# Reading an antibody interface with RNA polymerase subunit M

The starting design is an antibody Fv whose heavy chain (HC) and light chain (LC) sit across a strand and neighbouring loops of DNA-directed RNA polymerase subunit M, from the Terrabacteria group. All structures and binding effects described here are computed, and none has been measured.

Target sequence: MLKIFICPQCYNFRIVSRKPDATCFHCGSSLNKCNLEYIEYMNMSEEERISFKEDYKKRMKLYKDKLDHMLQDKPLNDRT

Starting design: VH: QITLKESGPTLVKPTQTLTLTCTVSGFSLTSDSVHWIRQPPGKALEWLGVIFHNGKLEYNAAFMSRLTITKDNSKNQVVLTMNNMDPVDTATYYCARIDVKIMYFAYWGQGTLVTVSS VL: DIQMTQSPSSLSASVGDRVTITCKASQDIIKYLAWYQQKPGKAPKLLIYDTDKRATGVPDRFSGSGYGTDFTFTISSLQPEDIATYFCQQQDEAPLTFGQGTKLEIK

Modelled complex:
């Protein structure tokens, strides 16, 4: 079954069939599975694929910012 | 302009260690990877390995026991070291870079022929 | 490792001819195939990537097609400057592997 993956560093798509732990050939990052079915991806225009990448990039930035916030030793309010 | 250029000895004796340097320009080794690929005379190209921007390495298993890739980001240099050279290792050695927009080898050095003989 | 087998090994054609070269992968590589041109003493030049996409600056007489294991490279009207060796490369999985090449000559 073909799955659509994306590099979390360079945001290039990759179709994956055999090696779900594949890495990006440009940056060596582990690839992340997209919420895209293969048929949906194949029917997308280049503009739609660019839009998906930009949305993904924004979501990853929000995730990284949220993670950075959690790793700051914010005053845990851990009155507990 | 993105360029890569291989340099090093052109003649190596059997059992010796080959050291080749790839000098890059027009991009940063802190943001891009460099691959090593060789071509024996009249034969297919062989992918040797890659050093990624963060220093992570991947080697072709066929060469892994004799192959080391290192880099110096500030000098724009990537170094290939291959131990225990044999006449079958005679080849043109290339360094190459993937174009991140297309994810294929769009940038190649000119190559350097290394001959392994007594 | 994925083996890439090209045919023919060599080929002679006239200016203006349509030239076709094939590449067969030993296992399904989806669309992850590139075609390169290499002239004697020179580095490879990328012509086609992702099976059918032309690299920047590559004339439209060069094209590719295929999917899975069987791939085709075509020059629609051969020009004198197209004398070279052509080879395919799979980029589906490491180690990245290359076809043995097809030497193209002009009659």

Numbering runs sequentially along each chain and follows no antibody scheme. Binder residues carry HC or LC, and residues without a prefix belong to the target.

The HC surrounds the target loop from F25 to G28 and also reaches C10 and N12. The LC covers the strand residues R14 and I15 and offers acidic side chains to R18 and K19. The chains meet at F25. Each step edits the reference, meaning the best design so far, which at first is the starting design.

## The F25 loop and the basic patch

HC F52 lies along F25 to G28, HC V100 touches C10 and H26 while its backbone hydrogen-bonds to N12, and LC Q91 touches F25 while its backbone bonds to R14. What follows from HC F52→S, HC V100→Y and LC Q91→V?

Predicted binding is much weaker, and the variant has no reliable placement. Serine removes a broad ring and tyrosine may crowd the valine's site, but the edits cannot be judged separately.

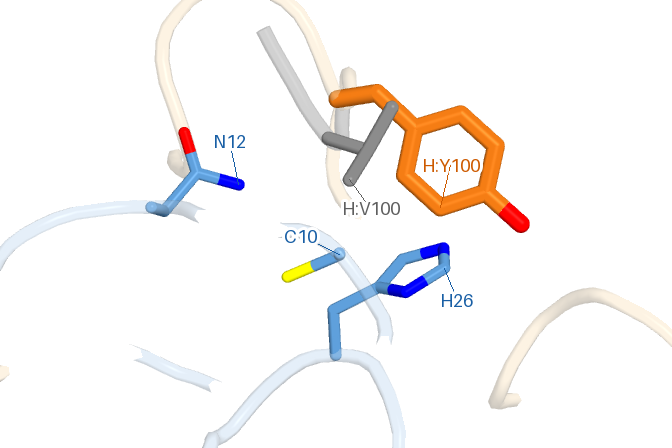
HC V100→Y is overlaid on the earlier pose near C10, N12 and H26, with the old side chain gray, the new one orange and target residues blue. These views use one predicted model apiece and draw its polar contacts as dashes; some don't hold up in repeat predictions, and the text doesn't count them.

HC I98 rests against F25, and LC E93 forms salt bridges with R18 and K19. How does the design respond to HC I98→P with LC E93→S?

The result is a large predicted loss, with no dependable structure to inspect. Proline may distort the binder's loop, and serine cannot replace the negative charge.

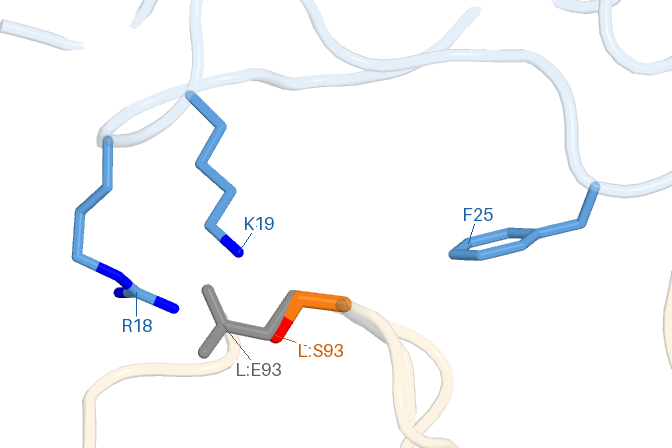
LC E93→S is overlaid on the earlier pose beside R18, K19 and F25.

LC Q91 and LC D92 both bond to R14 through their backbones; the first also touches F25, and the second pairs with R18. What do LC Q91→H and LC D92→E do?

Predicted affinity decreases, and the new contacts are uncertain. Glutamate keeps the charge, so its extra length or the histidine's shape may be responsible.

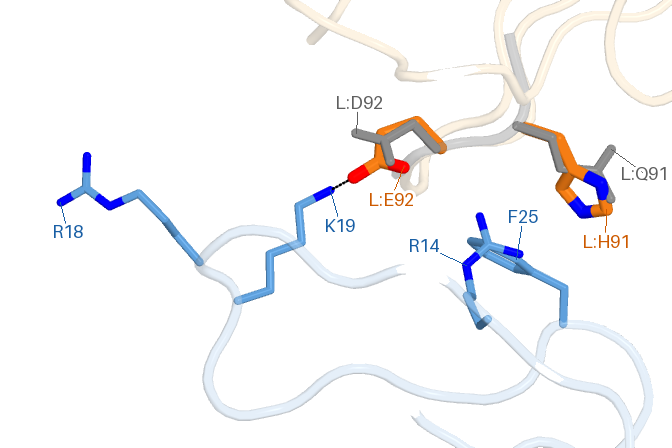
LC D92→E and LC Q91→H appear with R14, R18, K19 and F25.

HC S31 only grazes H26, while HC I98 leans on F25. What happens with HC S31→D and HC I98→L?

This pair is predicted to bind worse and yields no clear pose. Leucine is similarly hydrophobic but branches differently, which could alter the fit at F25, although the added charge could also be the cause.

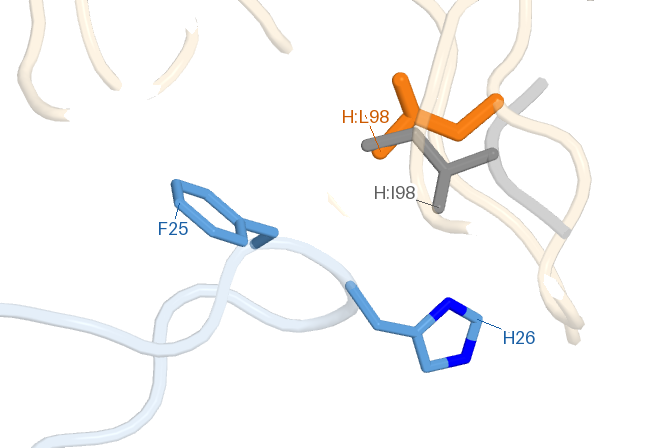
HC I98→L is shown beside F25 and H26.

## The strand at R14 and I15 and its surroundings

LC Y32 lies against R14 and I15 and hydrogen-bonds to the I15 backbone. What if LC Y32→W joins HC F52→E, at the F25 loop, and LC D92→S, at R14 and R18?

The combination is predicted to be very harmful, and its position on the target is unresolved. Plausible costs include the missing tyrosine hydroxyl, a lost salt bridge and a charge where a nonpolar ring used to sit.

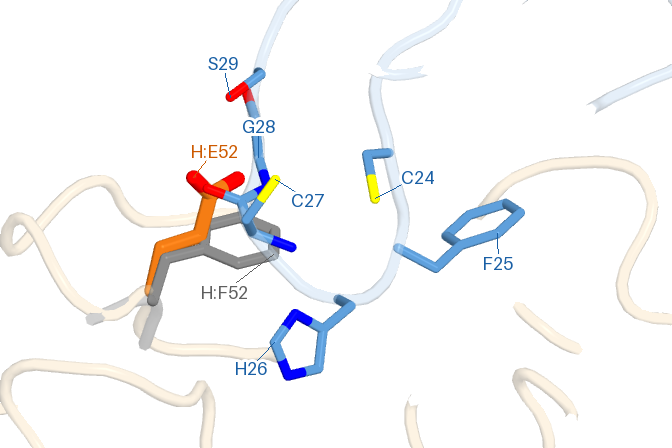
HC F52→E is overlaid on the earlier pose along target residues C24 to S29.

LC D28 bonds to R18 through its backbone, LC Y32 holds the strand, and LC L96 touches F25. How do LC D28→L, LC Y32→F and LC L96→W fare?

Predicted affinity decreases sharply, leaving no trustworthy contacts to read. Phenylalanine keeps the ring but lacks the hydroxyl for bonding to I15, and tryptophan may be too bulky beside F25.

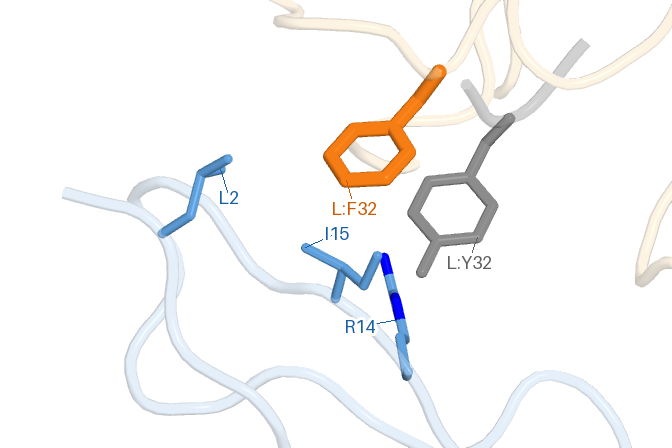
LC Y32→F appears with L2, R14 and I15.

LC Y32 meets R14 and I15, and LC Q91 meets R14 and F25. Can the tyrosine move between these positions, through LC Y32→L and LC Q91→Y?

The variant is predicted to bind far worse and settles into no convincing arrangement. A ring at LC position 91 apparently does not make up for the one removed from the strand, and it may add crowding.

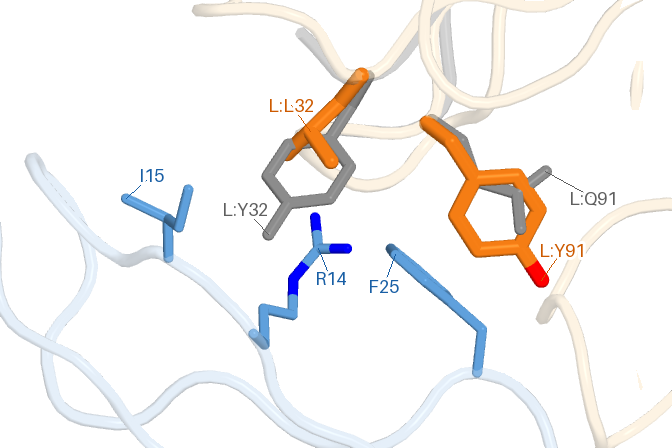
LC Y32→L and LC Q91→Y are overlaid on the earlier pose near R14, I15 and F25.

HC F52 spans F25 to G28, and LC E93 reaches R18 and K19. What comes of HC F52→I and LC E93→D, which preserve hydrophobicity and charge respectively?

Together they bring a large predicted loss, with the pose left uncertain. Geometry may matter as much as chemical class, since isoleucine lacks a flat face and aspartate has less reach.

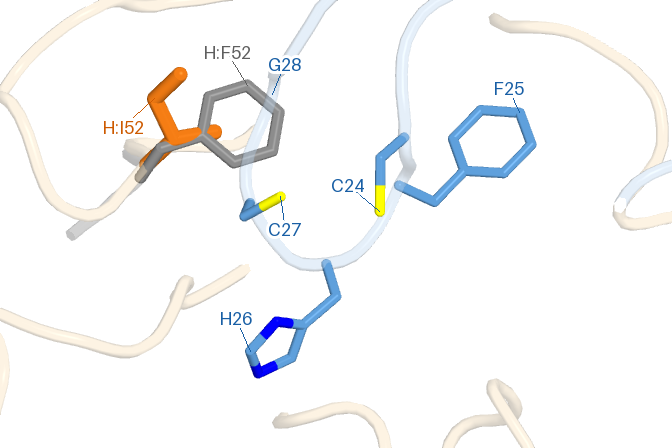
HC F52→I is overlaid on the earlier pose beside target residues C24 to G28.

LC I30 nestles against L2 and I15, while LC Q91 links R14 and F25. What is the effect of LC I30→M with LC Q91→N?

Predicted binding is far weaker, and no placement is credible. Flexible methionine may fill the hydrophobic site less snugly, or the shorter asparagine may fall short of F25.

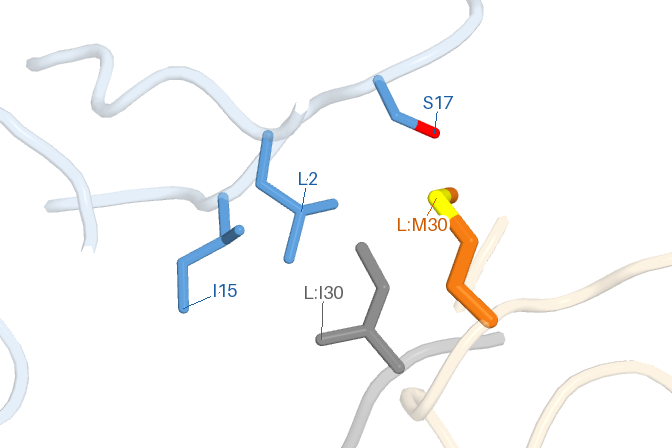
LC I30→M is shown with L2, I15 and S17.

HC V100 sits by C10, N12 and H26, LC D28 bonds to R18, and LC D92 engages R14 and R18. Where do HC V100→T, LC D28→W and LC D92→Y lead?

They are predicted to be strongly harmful. No firm contacts are available to explain this, but trading acids for large aromatics beside arginines could cost both charge attraction and fit. The starting design is still the reference.

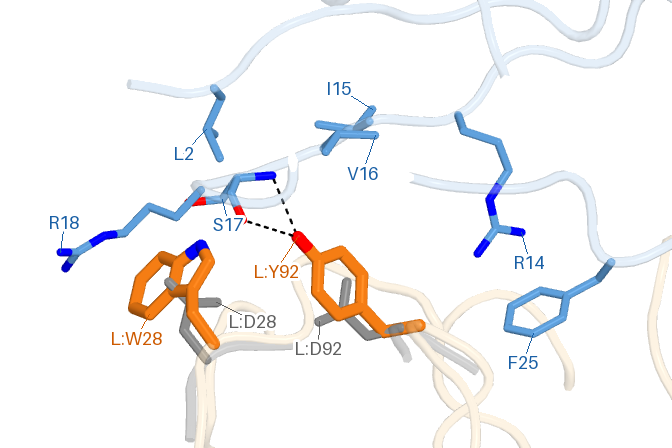
LC D92→Y and LC D28→W appear with L2, the stretch from R14 to R18, and F25.

## Around N12, H26 and the meeting of the chains

HC M103 touches N12 and H26, and HC F52 covers the F25 loop. What changes with HC F52→M and HC M103→F?

Predicted affinity is about the same, and the reference stays. The binder, however, is modelled at a different site, with HC M52 against L67 and L71 and HC F103 among Y63, K66, L67 and M70. The result therefore does not show that the original interface tolerates these edits.

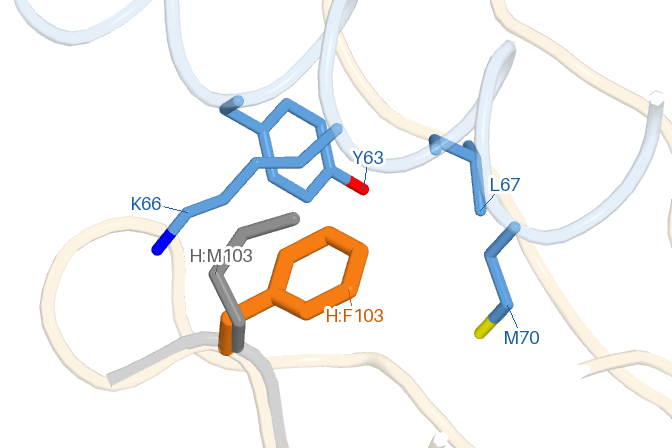
HC M103→F is shown among Y63, K66, L67 and M70, with the old binder overlaid on the new pose.

LC A94 just brushes K19 and F25, close to where LC Q91 meets R14 and F25. How does LC Q91→H behave alongside LC A94→P?

The predicted loss is large, and the binding mode is unclear. Proline could reshape the loop that presents the LC acids, though histidine appears in an earlier losing pair and remains a suspect too.

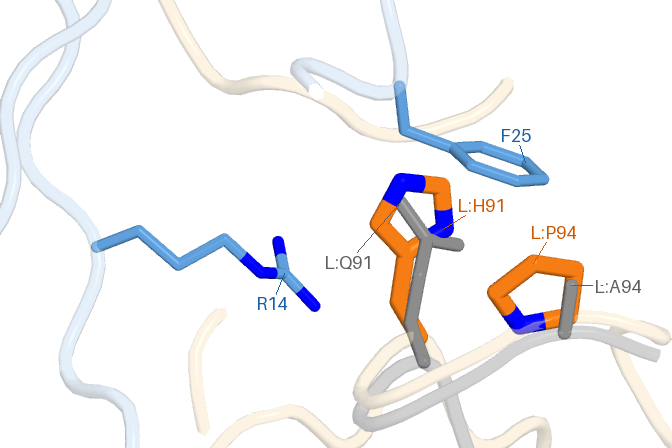
LC Q91→H and LC A94→P appear beside R14 and F25.

HC M103 lies against N12 and H26, and LC K31 against I15. What results from HC M103→Q with LC K31→I?

Predicted affinity increases, and both edits enter the new reference. HC Q103 keeps N12 but leaves H26, and LC I31 only skims I15. Elsewhere, HC F52 loses F25, HC E58 loses its hydrogen bond to T23, and LC Q27 parts from R18. These contacts do not explain the gain. Perhaps an amide suits polar N12, or removing a lysine eases repulsion from a basic surface.

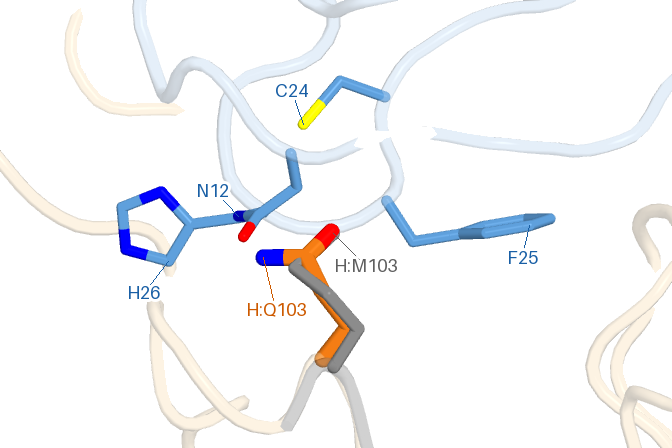
HC M103→Q is shown with N12, C24, F25 and H26.

In this reference, LC Y32 still holds R14 and I15, LC Q91 meets R14 and F25, and LC A94 grazes F25. What about LC Y32→V, LC Q91→D and LC A94→V?

This variant is predicted to bind much worse and cannot be placed with confidence. Valine supplies neither the tyrosine's ring nor its hydrogen bond, and an acid may be poorly suited beside F25.

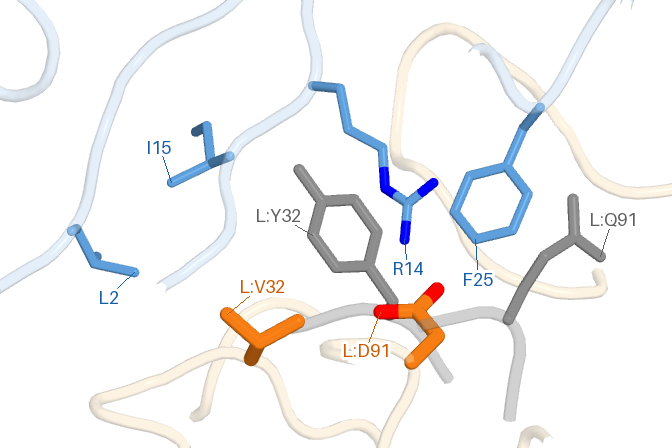
LC Q91→D and LC Y32→V appear with L2, R14, I15 and F25.

HC V100 contacts C10 and H26 and bonds to N12, while LC I31 lightly meets I15. Which way do HC V100→M and LC I31→N move the prediction?

Predicted binding is weaker, so neither edit is kept. HC M100 retains the valine's contacts, including the backbone bond, while LC N31 makes no lasting contact. Losing a little hydrophobic surface near I15 might matter, as might the cost of ordering a longer side chain.

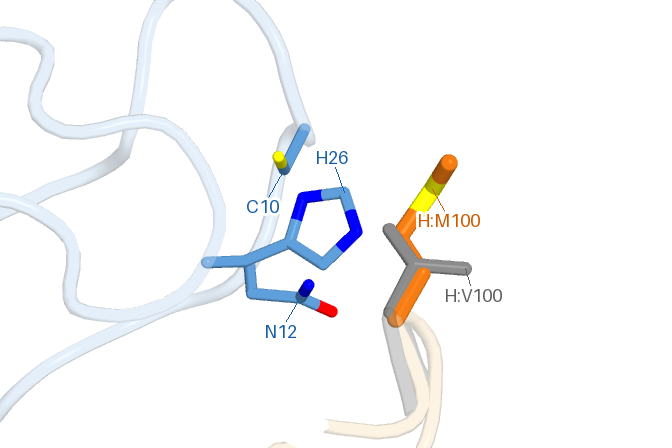
HC V100→M is shown beside C10, N12 and H26.

## The two flanks of F25

HC S33 hydrogen-bonds to the H26 backbone, HC F52 covers H26 to G28, and HC K101 is in faint contact with N12. What do HC S33→G, HC F52→W and HC K101→N bring?

They bring a predicted gain, and all three are carried into the reference. HC W52 covers the same residues as before, while HC G33 and HC N101 have no persistent contacts. HC Q103 and LC Y32 now reach F25, whereas LC L96 leaves it and LC Q91 loses its bond to R14. The larger ring may cover the loop better, with glycine making room, and removing another lysine may help. No single edit can take the credit.

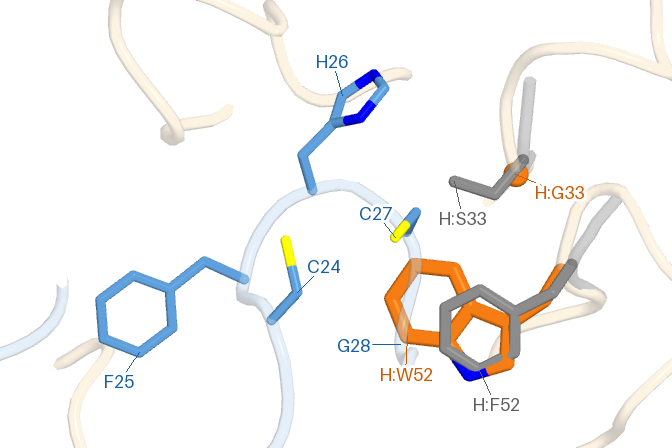
HC F52→W and HC S33→G appear along target residues C24 to G28.

LC Y32 now touches R14, I15 and F25, LC D92 forms salt bridges with R14 and K19, and LC E93 pairs with K19. What happens under LC Y32→L, LC D92→S and LC E93→L?

Predicted affinity decreases greatly, no reliable pose emerges, and the reference is unchanged. Removing the ring, its hydroxyl and both acids probably takes away much of the LC's hold.

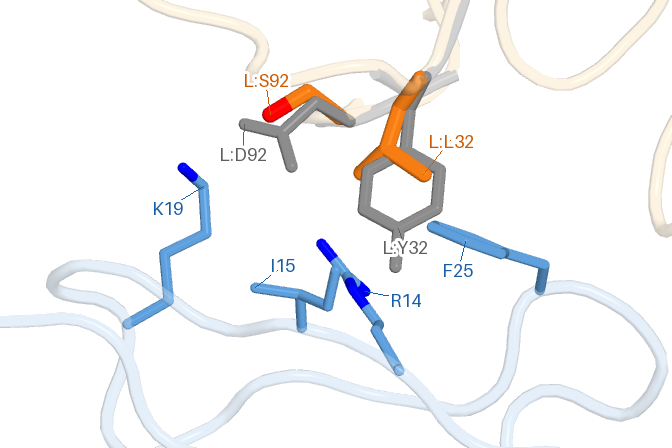
LC Y32→L and LC D92→S are overlaid on the earlier pose near R14, I15, K19 and F25.

## The whole interface

The best design carries HC S33→G, HC F52→W, HC K101→N, HC M103→Q and LC K31→I. It is predicted to bind far better than the start, with moderate confidence in its modelled interface.

Final design: VH: QITLKESGPTLVKPTQTLTLTCTVSGFSLTSDGVHWIRQPPGKALEWLGVIWHNGKLEYNAAFMSRLTITKDNSKNQVVLTMNNMDPVDTATYYCARIDVNIQYFAYWGQGTLVTVSS VL: DIQMTQSPSSLSASVGDRVTITCKASQDIIIYLAWYQQKPGKAPKLLIYDTDKRATGVPDRFSGSGYGTDFTFTISSLQPEDIATYFCQQQDEAPLTFGQGTKLEIK

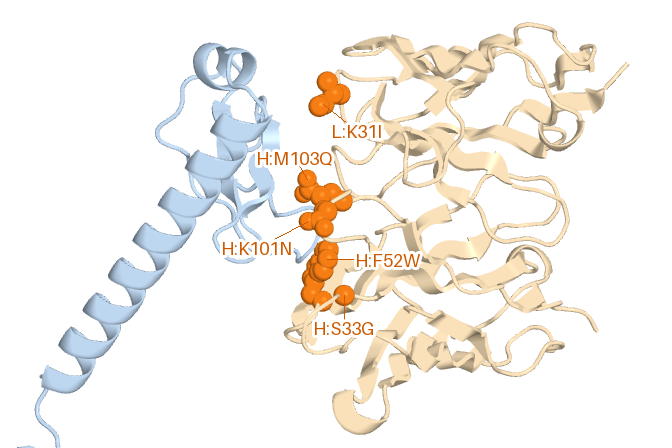
The final complex has the target in pale blue, the binder in pale orange and the side chains that differ from the start as orange spheres.

At the target loop, the predictions favor a broad aromatic side chain over H26 to G28, here HC W52 accompanied by HC G33. HC D32 and HC K56 add hydrogen bonds, and HC H53 meets C27. Branched hydrophobic residues fit alongside, with HC I98 at F25 and H26 and HC V100 at C10 and H26. The neutral amides HC Q103 and LC Q91 both touch F25.

Along the strand, the predictions favor hydrophobic LC I30 at I15 and the ring and hydroxyl of LC Y32, with acidic LC D92 and LC E93 facing the basic patch of R14 and K19. Both predicted gains include removing a binder lysine, which hints that spare positive charge is unwelcome.

The predictions argue against small or acidic residues at HC position 52, prolines in the contact loops, and replacing LC Y32, LC Q91, LC D92 or LC E93, even with close relatives. Because every step combines edits, these preferences describe the combinations tried, and each residue's share remains an inference.